The target is a phage head-tail joining protein from Oxalobacter, part of the machinery that connects a phage's DNA-filled head to its tail. The sequence shown may be one domain of it.

Target sequence: MAFTVEQFNAVEKALANGLLEVDYGGKRVRYRSMDELLRVRNLMRSELTASGLISGGNSNRGPAALAIFSRD

The binder is a nanobody, a single antibody domain that grips mainly through three loops, CDR1, CDR2 and CDR3.

Starting design: QVQLVESGGGLVQAGGSLRLSCTASGRTFRIFYMAWFRQAPGKERDRVSAIDTYDGETWYHDSVKGRFTISRDNAKNTVYLQMNSLKPEDTAVYYCAAASVFSGDSSSDYDYWGQGTQVTVSS

This is the structural model for those sequences.
Amino acid sequence: MAFTVEQFNAVEKALANGLLEVDYGGKRVRYRSMDELLRVRNLMRSELTASGLISGGNSNRGPAALAIFSRD
Amino acid sequence: QVQLVESGGGLVQAGGSLRLSCTASGRTFRIFYMAWFRQAPGKERDRVSAIDTYDGETWYHDSVKGRFTISRDNAKNTVYLQMNSLKPEDTAVYYCAAASVFSGDSSSDYDYWGQGTQVTVSS
């Protein structure tokens, strides 16, 4: 049940475009509100940051940190 | 991870009531959506009801709307399914399911499952 970077990127893409619909690898999901989508995004970010797959905090530190953990 | 435990199933006469409970344990902060599914012999596992554990929004299958009520007690990490006016066609194994990403209508959309509890409605 671990979140993937691909799921997180899909959510980030929808948010960047102001959309409520997220494409999770061919499965299209429509959220009821931006508050719902942000809640899901925040959980994904927290879990992926804690596991070292993405950068911590409110900023993305870049692919290098993600790539290091992804090779493990 | 997350464990789900159902209780409250049993044998009941048509027209009767049962209340199912599902208690989550483990890393429960990950759970935004919970649902009840049911599976009768020879049928697919179908979603009966669902709840967003964060904002309380609910969904009901048309066949149970008005008779079943899903509710939550976040302090106890528990969701309930109050089943009233039970019919023989409600006979099934009822499963609690949980997800973090979205509230899907397919069993494949849920990451955590309970063991199931049998509900039998006699005529």
């Amino acid at each position: 049940m671990a979140f993937t970077v691909e799921q997180f990127n899909a959510v980030e893409k929808a948010l960047a475009n102001g959309l409520l619909e997220v494409d999770y690898g061919g499965k299209r999901v429509r959220y009821r509100s931006m508050d719902e989508l942000l809640r899901v995004r925040n959980l994904m970010r927290s879990e992926l940051t804690a596991s070292g797959l993405i950068s911590g905090g409110n900023s993305n530190r870049g692919p290098a940190a993600l790539a290091i953990f992804s090779r493990d | 991870q997350v464990q789900l435990v159902e209780s409250g199933g049993g044998l009941v006469q048509a027209g009767g009531s049962l209340r199912l409970s599902c208690t989550a344990s483990g890393r429960t902060f990950r759970i935004f959506y919970m649902a009840w599914f049911r599976q009768a012999p020879g049928k697919e596992r179908d979603r009966v009801s669902a709840i967003d554990t964060y904002d309380g929004e609910t969904w009901y299958h048309d066949s149970v709307k008005g008779r079943f009520t899903i509710s939550r007690d976040n302090a106890k990490n528990t969701v309930y399914l109050q089943m009233n006016s039970l019919k023989p066609e409600d006979t099934a194994v009822y499963y609690c399911a949980a997800a973090s990403v979205f509230s899907g209508d397919s069993s494949s959309d849920y990451d955590y499952w309970g063991q199931g509890t049998q509900v039998t409605v006699s005529s």

Residues are numbered sequentially along each chain as shown, not by an antibody scheme. Every structure and every effect on binding described here is a structure prediction model's reasonable guess, not a laboratory measurement.

In the starting model, the three loops divide the surface between them. CDR3 covers the target's strands: binder F102 lies against target K27, V29 and Y31, V101 nestles among F3, Y24 and M44, and D109 forms a salt bridge with K27. CDR2 is acidic and faces basic residues, with D52 bridging target R32 and R39 and D55 bridging R32. CDR1 meets the target's helix, where F32 touches R39, V40 and L43, Y33 hydrogen-bonds to E36 and R39, and R30 pairs with E47.

**Step 1: F32N**

Swapping in F32N will leave the binder, by prediction, a stronger binder of the target. In CDR1, F32 laid an aromatic ring over target R39, V40 and L43. N32 gives up that broad contact for a hydrogen bond to R39. Nearby, R30 loses its bond to the backbone of M1, and Y33 loses its bond to R39 and its packing against E36. The gain despite these losses may mean that a small polar side chain suits charged R39 better than a ring does. F32N is carried forward.

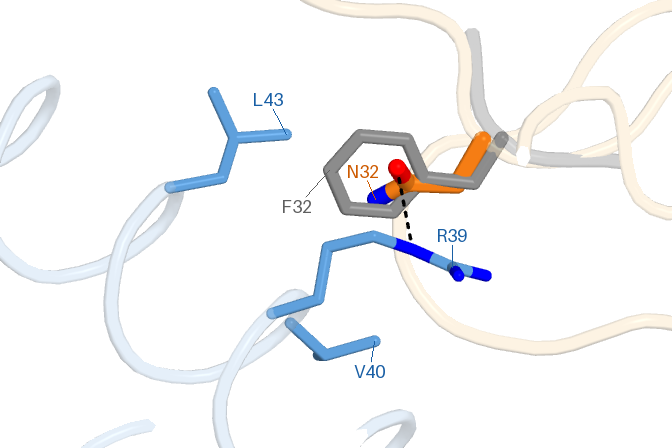
F32N, with the old side chain in gray, the new one in orange and target residues R39, V40 and L43 in blue. These views use one predicted model apiece and draw its polar contacts as dashes; the text counts only contacts that most of the models share.

**Step 2: D55N with S107F**

Modeling suggests that, upon D55N and S107F, the binder loses a great deal of affinity for the target. In CDR2, D55 held target R32 by a salt bridge; N55 only grazes R39. D52 also loses its bridge to R32, while E57 gains one. Residue 107, in CDR3, has no steady contact before or after. Asparagine lacks the negative charge that pairs with arginine, a likely part of the loss, though the two mutations are not separated. The current lead stays.

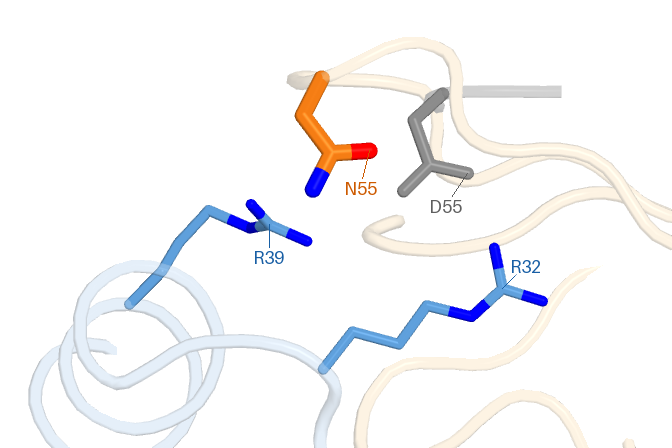
D55N beside target residues R32 and R39.

**Step 3: R30S with V101H**

If we introduce R30S and V101H, what we will see is looser predicted binding. CDR1's R30 made a salt bridge to target E47, and S30 merely skims L43 and E47. R27 picks up a bridge to E47, which evidently does not make up the difference. In CDR3, H101 keeps its backbone hydrogen bond to Y31 and its contact with Y24 and M44, but loses F3. Histidine is more polar than valine, perhaps a poorer match for this greasy spot. Which mutation costs more is unknown, and the current lead stands.

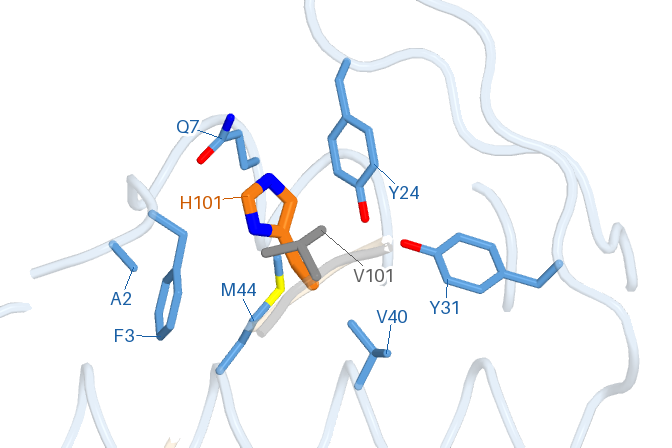
V101H among target residues A2, F3, Q7, Y24, Y31, V40 and M44.

**Step 4: S100P with F102L**

For the variant with S100P and F102L, the interface with the target is predicted to bind far worse. Both residues are in CDR3. S100 sat lightly near target A2, V40 and L43, while F102 spread over Y24, K27, V29 and Y31. With both changed, the model cannot settle on a placement, so there are no new contacts to read. Leucine has no aromatic ring and proline is rigid; either could contribute. The current lead is unchanged.

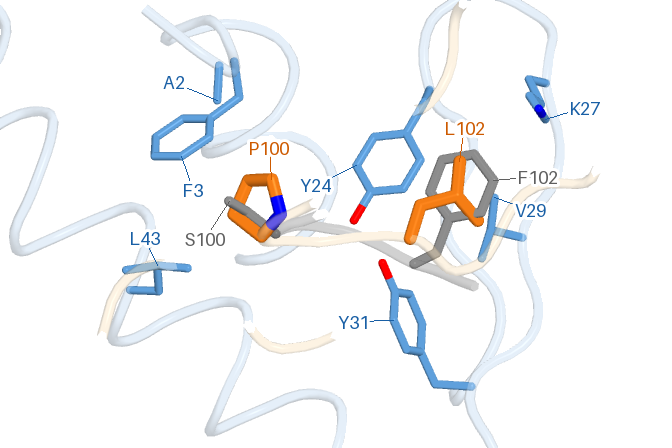
S100P and F102L with target residues A2, F3, Y24, K27, V29, Y31 and L43.

**Step 5: D55G**

Given D55G, the model would expect binding that is greatly diminished. This mutation stands alone, so the loss belongs to position 55. D55 made a salt bridge to target R32; glycine has no side chain with which to replace it, and the predicted complex loses its definition. The likeliest reason is the missing negative charge opposite an arginine. The current lead keeps D55.

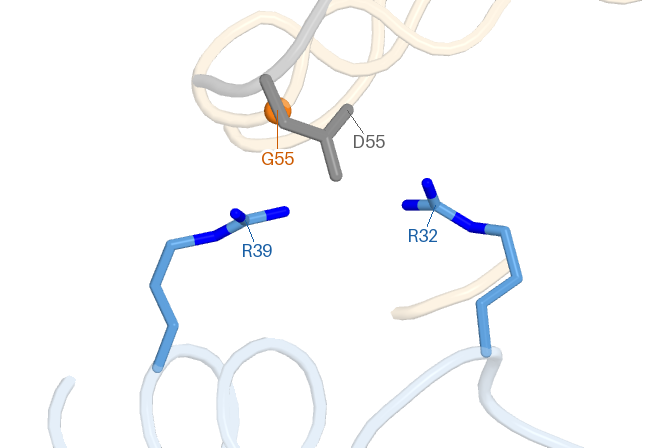
D55G, laid onto the earlier design's pose, near target residues R32 and R39.

**Step 6: F29H with Y54G**

Swapping in F29H and Y54G will leave the binder, as modeled, a stronger binder of the target. In CDR1, F29 made slight contact with target L43 and E47, whereas H29 hydrogen-bonds to E47. In CDR2, Y54 lay against R39, and G54 hardly reaches it. Histidine's polarity plausibly suits acidic E47, but the pair was tested together, so the credit cannot be divided. Both mutations join the current lead.

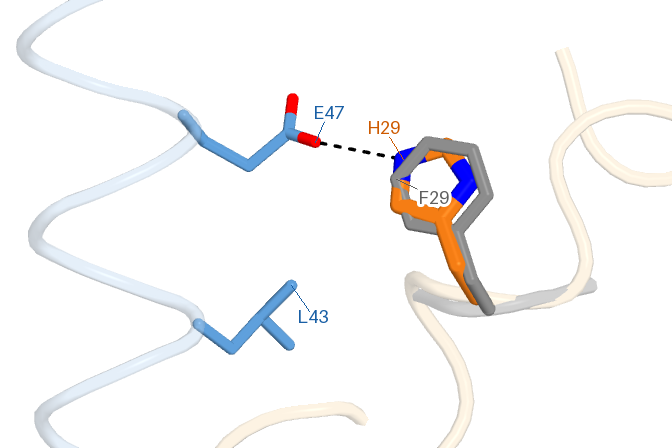
F29H beside target residues L43 and E47.

**Step 7: Y33F with D55P and E57L**

Modeling suggests that, upon Y33F, D55P and E57L, the binder loses much of its affinity for the target. CDR1's Y33 hydrogen-bonded to target E36 and rested against it; phenylalanine has no hydroxyl for such a bond. In CDR2, D55 bridged R32 and E57 lay along it, and both acids give way to uncharged residues. No reliable arrangement emerges. Lost polar and charged partners are a reasonable explanation, though the shares are unknown. The current lead remains.

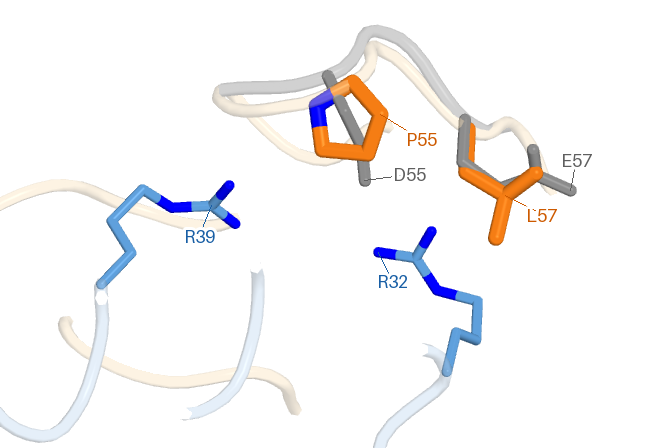
D55P and E57L, laid onto the earlier design's pose, near target residues R32 and R39.

**Step 8: Y33L with D52E**

If we introduce Y33L and D52E, what we will see is much looser predicted binding. Y33 held target E36 by a hydrogen bond, which leucine cannot form. D52, in CDR2, bridged R32 and R39 while sitting near like-charged E36. Glutamate keeps the charge but is longer. The model finds no dependable pose, and the pairing hides which change matters more. The current lead is kept.

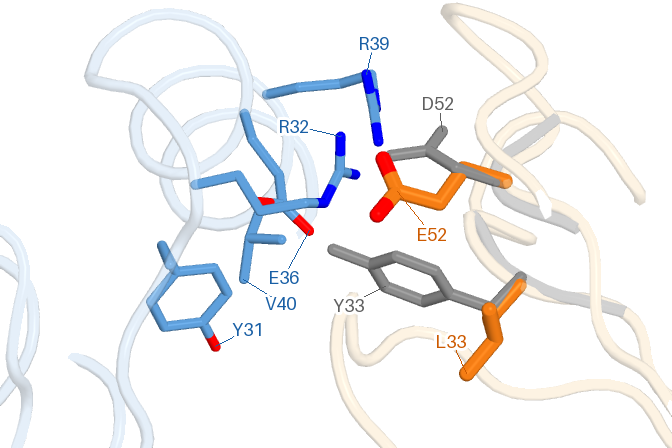
D52E and Y33L, laid onto the earlier design's pose, with target residues Y31, R32, E36, R39 and V40.

**Step 9: H29K with Y33K**

For the variant with H29K and Y33K, the interface with the target is predicted to bind far worse. Both positions are in CDR1. H29 gives up its hydrogen bond to target E47, and K29 just touches L43. Y33 leaves E36, and K33 finds no lasting partner. The whole pose shifts: N32 trades R39 for E36, R30 moves from E47 to F3 and the backbone of M1, and E57 leaves R32. Lysine's positive charge might have been expected to suit these acids, but in the model neither lysine pairs with one. The current lead holds.

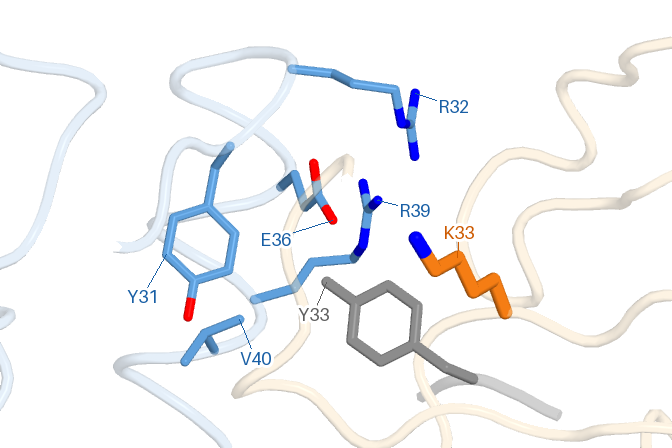
Y33K with target residues Y31, R32, E36, R39 and V40.

**Step 10: S100W**

Given S100W, the model would expect binding that is greatly diminished. In CDR3, S100 is a small residue resting against target F3. Tryptophan is aromatic, as F3 is, but very much larger, and the predicted complex no longer holds together convincingly. Bulk is the probable problem, since the change is tested alone. The current lead retains serine.

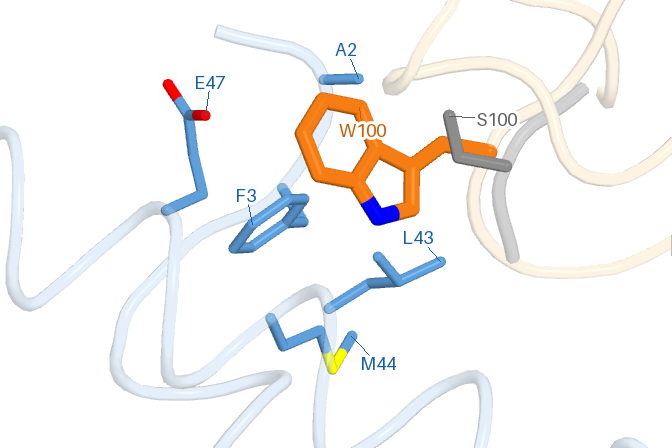
S100W near target residues A2, F3, L43, M44 and E47.

**Step 11: F102L**

Swapping in F102L will leave the binder, by prediction, a weaker binder of the target. F102 covers target K27, V29 and Y31; L102 reaches only V29. Leucine is still greasy but smaller and not aromatic, which fits the narrower contact. The drop is plain rather than large, and the rest of the interface stays put. The current lead keeps F102.

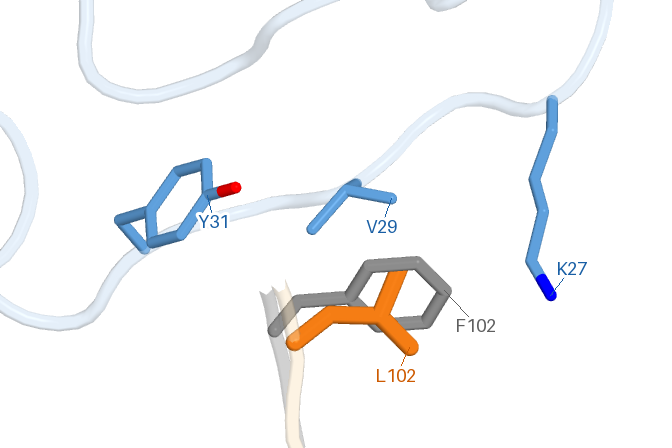
F102L against target residues K27, V29 and Y31.

**Step 12: Y33M with D111T**

Modeling suggests that, upon Y33M and D111T, the binder loses much of its affinity for the target. Y33 again gives up its hydrogen bond to target E36, this time for a flexible, greasy side chain. D111, in CDR3, lay against A2. The model offers no trustworthy pose for the variant. Methionine cannot replace tyrosine's hydroxyl, a likely factor, but D111T's share is unknown. The current lead is unaltered.

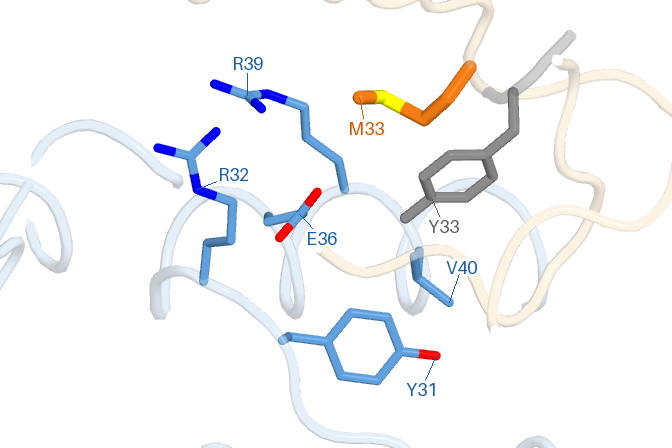
Y33M with target residues Y31, R32, E36, R39 and V40.

**Step 13: R30D**

If we introduce R30D, what we will see is far looser predicted binding. R30 formed a salt bridge with target E47; D30 sets a second negative charge beside it. H29 also loses its hydrogen bond to E47, while D52 gains some contact with R32. Repulsion between like charges is the natural inference, and here a single mutation carries the whole effect. The current lead stays as it was.

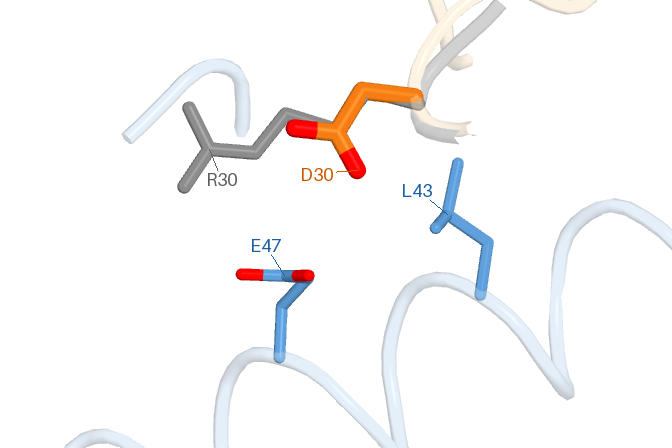
R30D facing target residues L43 and E47.

**Step 14: D52E**

For the D52E variant, the interface with the target is predicted to bind far worse. Yet E52 keeps the salt bridges to target R32 and R39, and adds contact with E36, the like-charged neighbor. The one listed loss is N32's hydrogen bond to R39. The longer side chain may crowd this spot, but the contacts do not fully explain so large a drop. The current lead keeps aspartate.

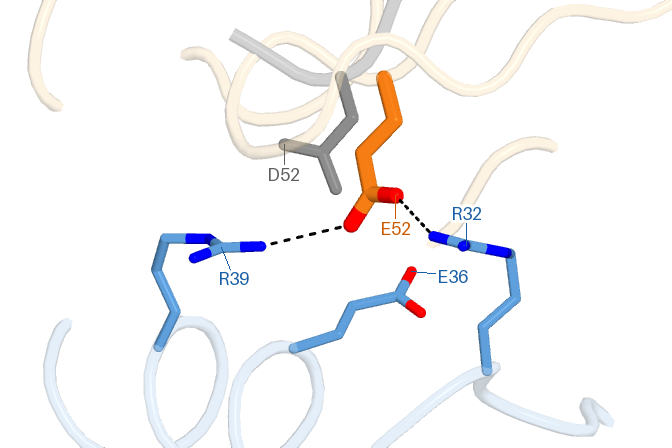
D52E with target residues R32, E36 and R39.

**Step 15: H29F with R30M and W59Q**

Given H29F, R30M and W59Q, the model would expect binding that is improved. H29F restores the starting residue, trading a hydrogen bond to target E47 for light contact with L43 and E47. R30M gives up the salt bridge to E47 but lies against both F3 and E47. In CDR2, W59 leaves R32, and Q59 touches nothing steadily. Y33 gains contact with V40. Methionine's greasy side chain plausibly suits F3, though the three changes share the credit. All three enter the current lead.

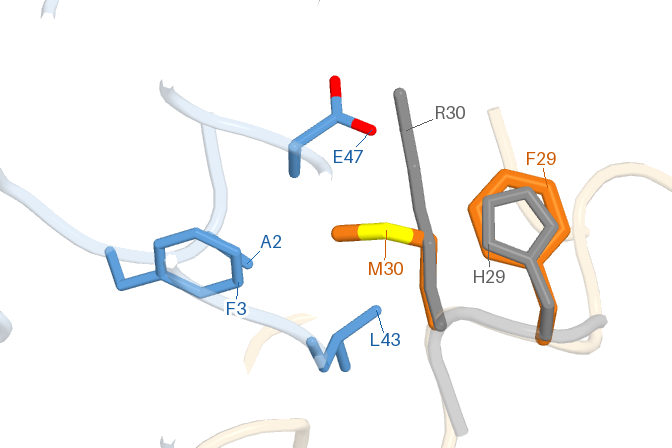
R30M and H29F near target residues A2, F3, L43 and E47.

**Step 16: N32K with D52S and G54R**

Swapping in N32K, D52S and G54R will leave the binder, as predicted, a much weaker binder of the target. N32 hydrogen-bonded to target R39, D52 bridged R32 and R39, and G54 sat close to R39. The variant removes an acid and adds two positive charges where the target is already basic. Charge repulsion is a fair inference for the loss of a stable predicted pose, though no single mutation can be blamed. The current lead stands.

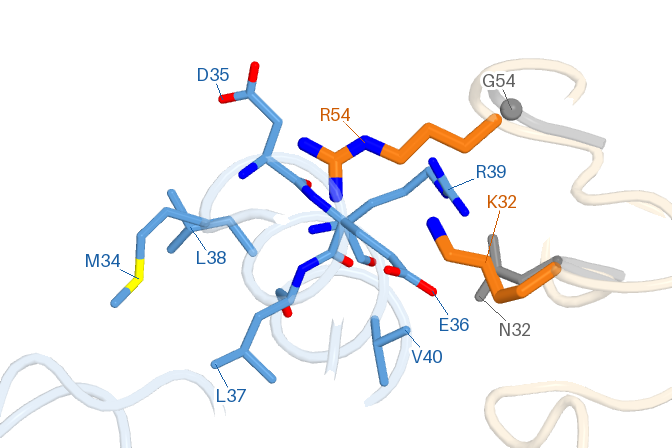
N32K and G54R, laid onto the earlier design's pose, with target residues M34, D35, E36, L37, L38, R39 and V40.

**The final design**

The best design is the one reached at step 15, predicted to bind far better than the start. It differs from the start by R30M, F32N, Y54G and W59Q.

Final design: QVQLVESGGGLVQAGGSLRLSCTASGRTFMINYMAWFRQAPGKERDRVSAIDTGDGETQYHDSVKGRFTISRDNAKNTVYLQMNSLKPEDTAVYYCAAASVFSGDSSSDYDYWGQGTQVTVSS

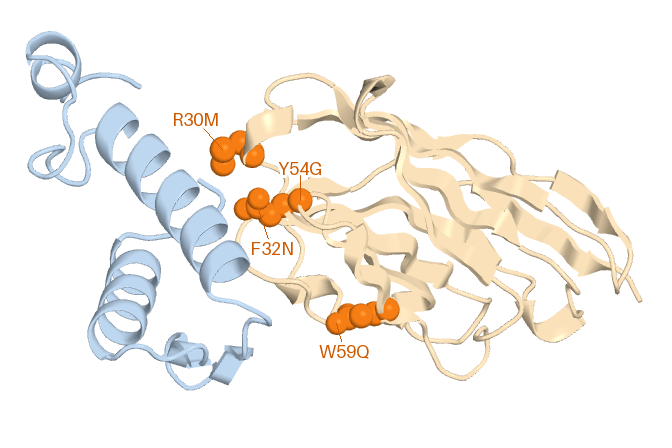
The whole final complex, target in pale blue and binder in pale orange, with side chains that differ from the start as orange spheres.

**What this target wants from a binder**

The predictions favor acids in CDR2 facing target R32 and R39. D55 is the clearest case: glycine alone is very costly, and asparagine and proline fare badly in combinations. At D52, charge is not enough, since even glutamate alone is heavily penalized.

In CDR1, keep Y33 by target E36. Phenylalanine, leucine, lysine and methionine all accompany large losses, though always with other mutations. N32 suits R39 better than phenylalanine does. Position 30 accepts methionine in a winning combination but not aspartate, which puts a negative charge beside E47. Position 29 is more forgiving, as both histidine and phenylalanine appear in improved designs.

In CDR3, the predictions favor an aromatic at 102 to cover K27, V29 and Y31, and a small residue at 100 near F3. V101 fits the greasy pocket of F3, Y24 and M44, though its one replacement was tested alongside another change.

Above all, avoid losing negative charge near R32 and R39, adding it near E47, or forcing bulk in at position 100. Contact counts alone can mislead: some favored changes gave up contacts, and D52E kept its salt bridges yet fared far worse.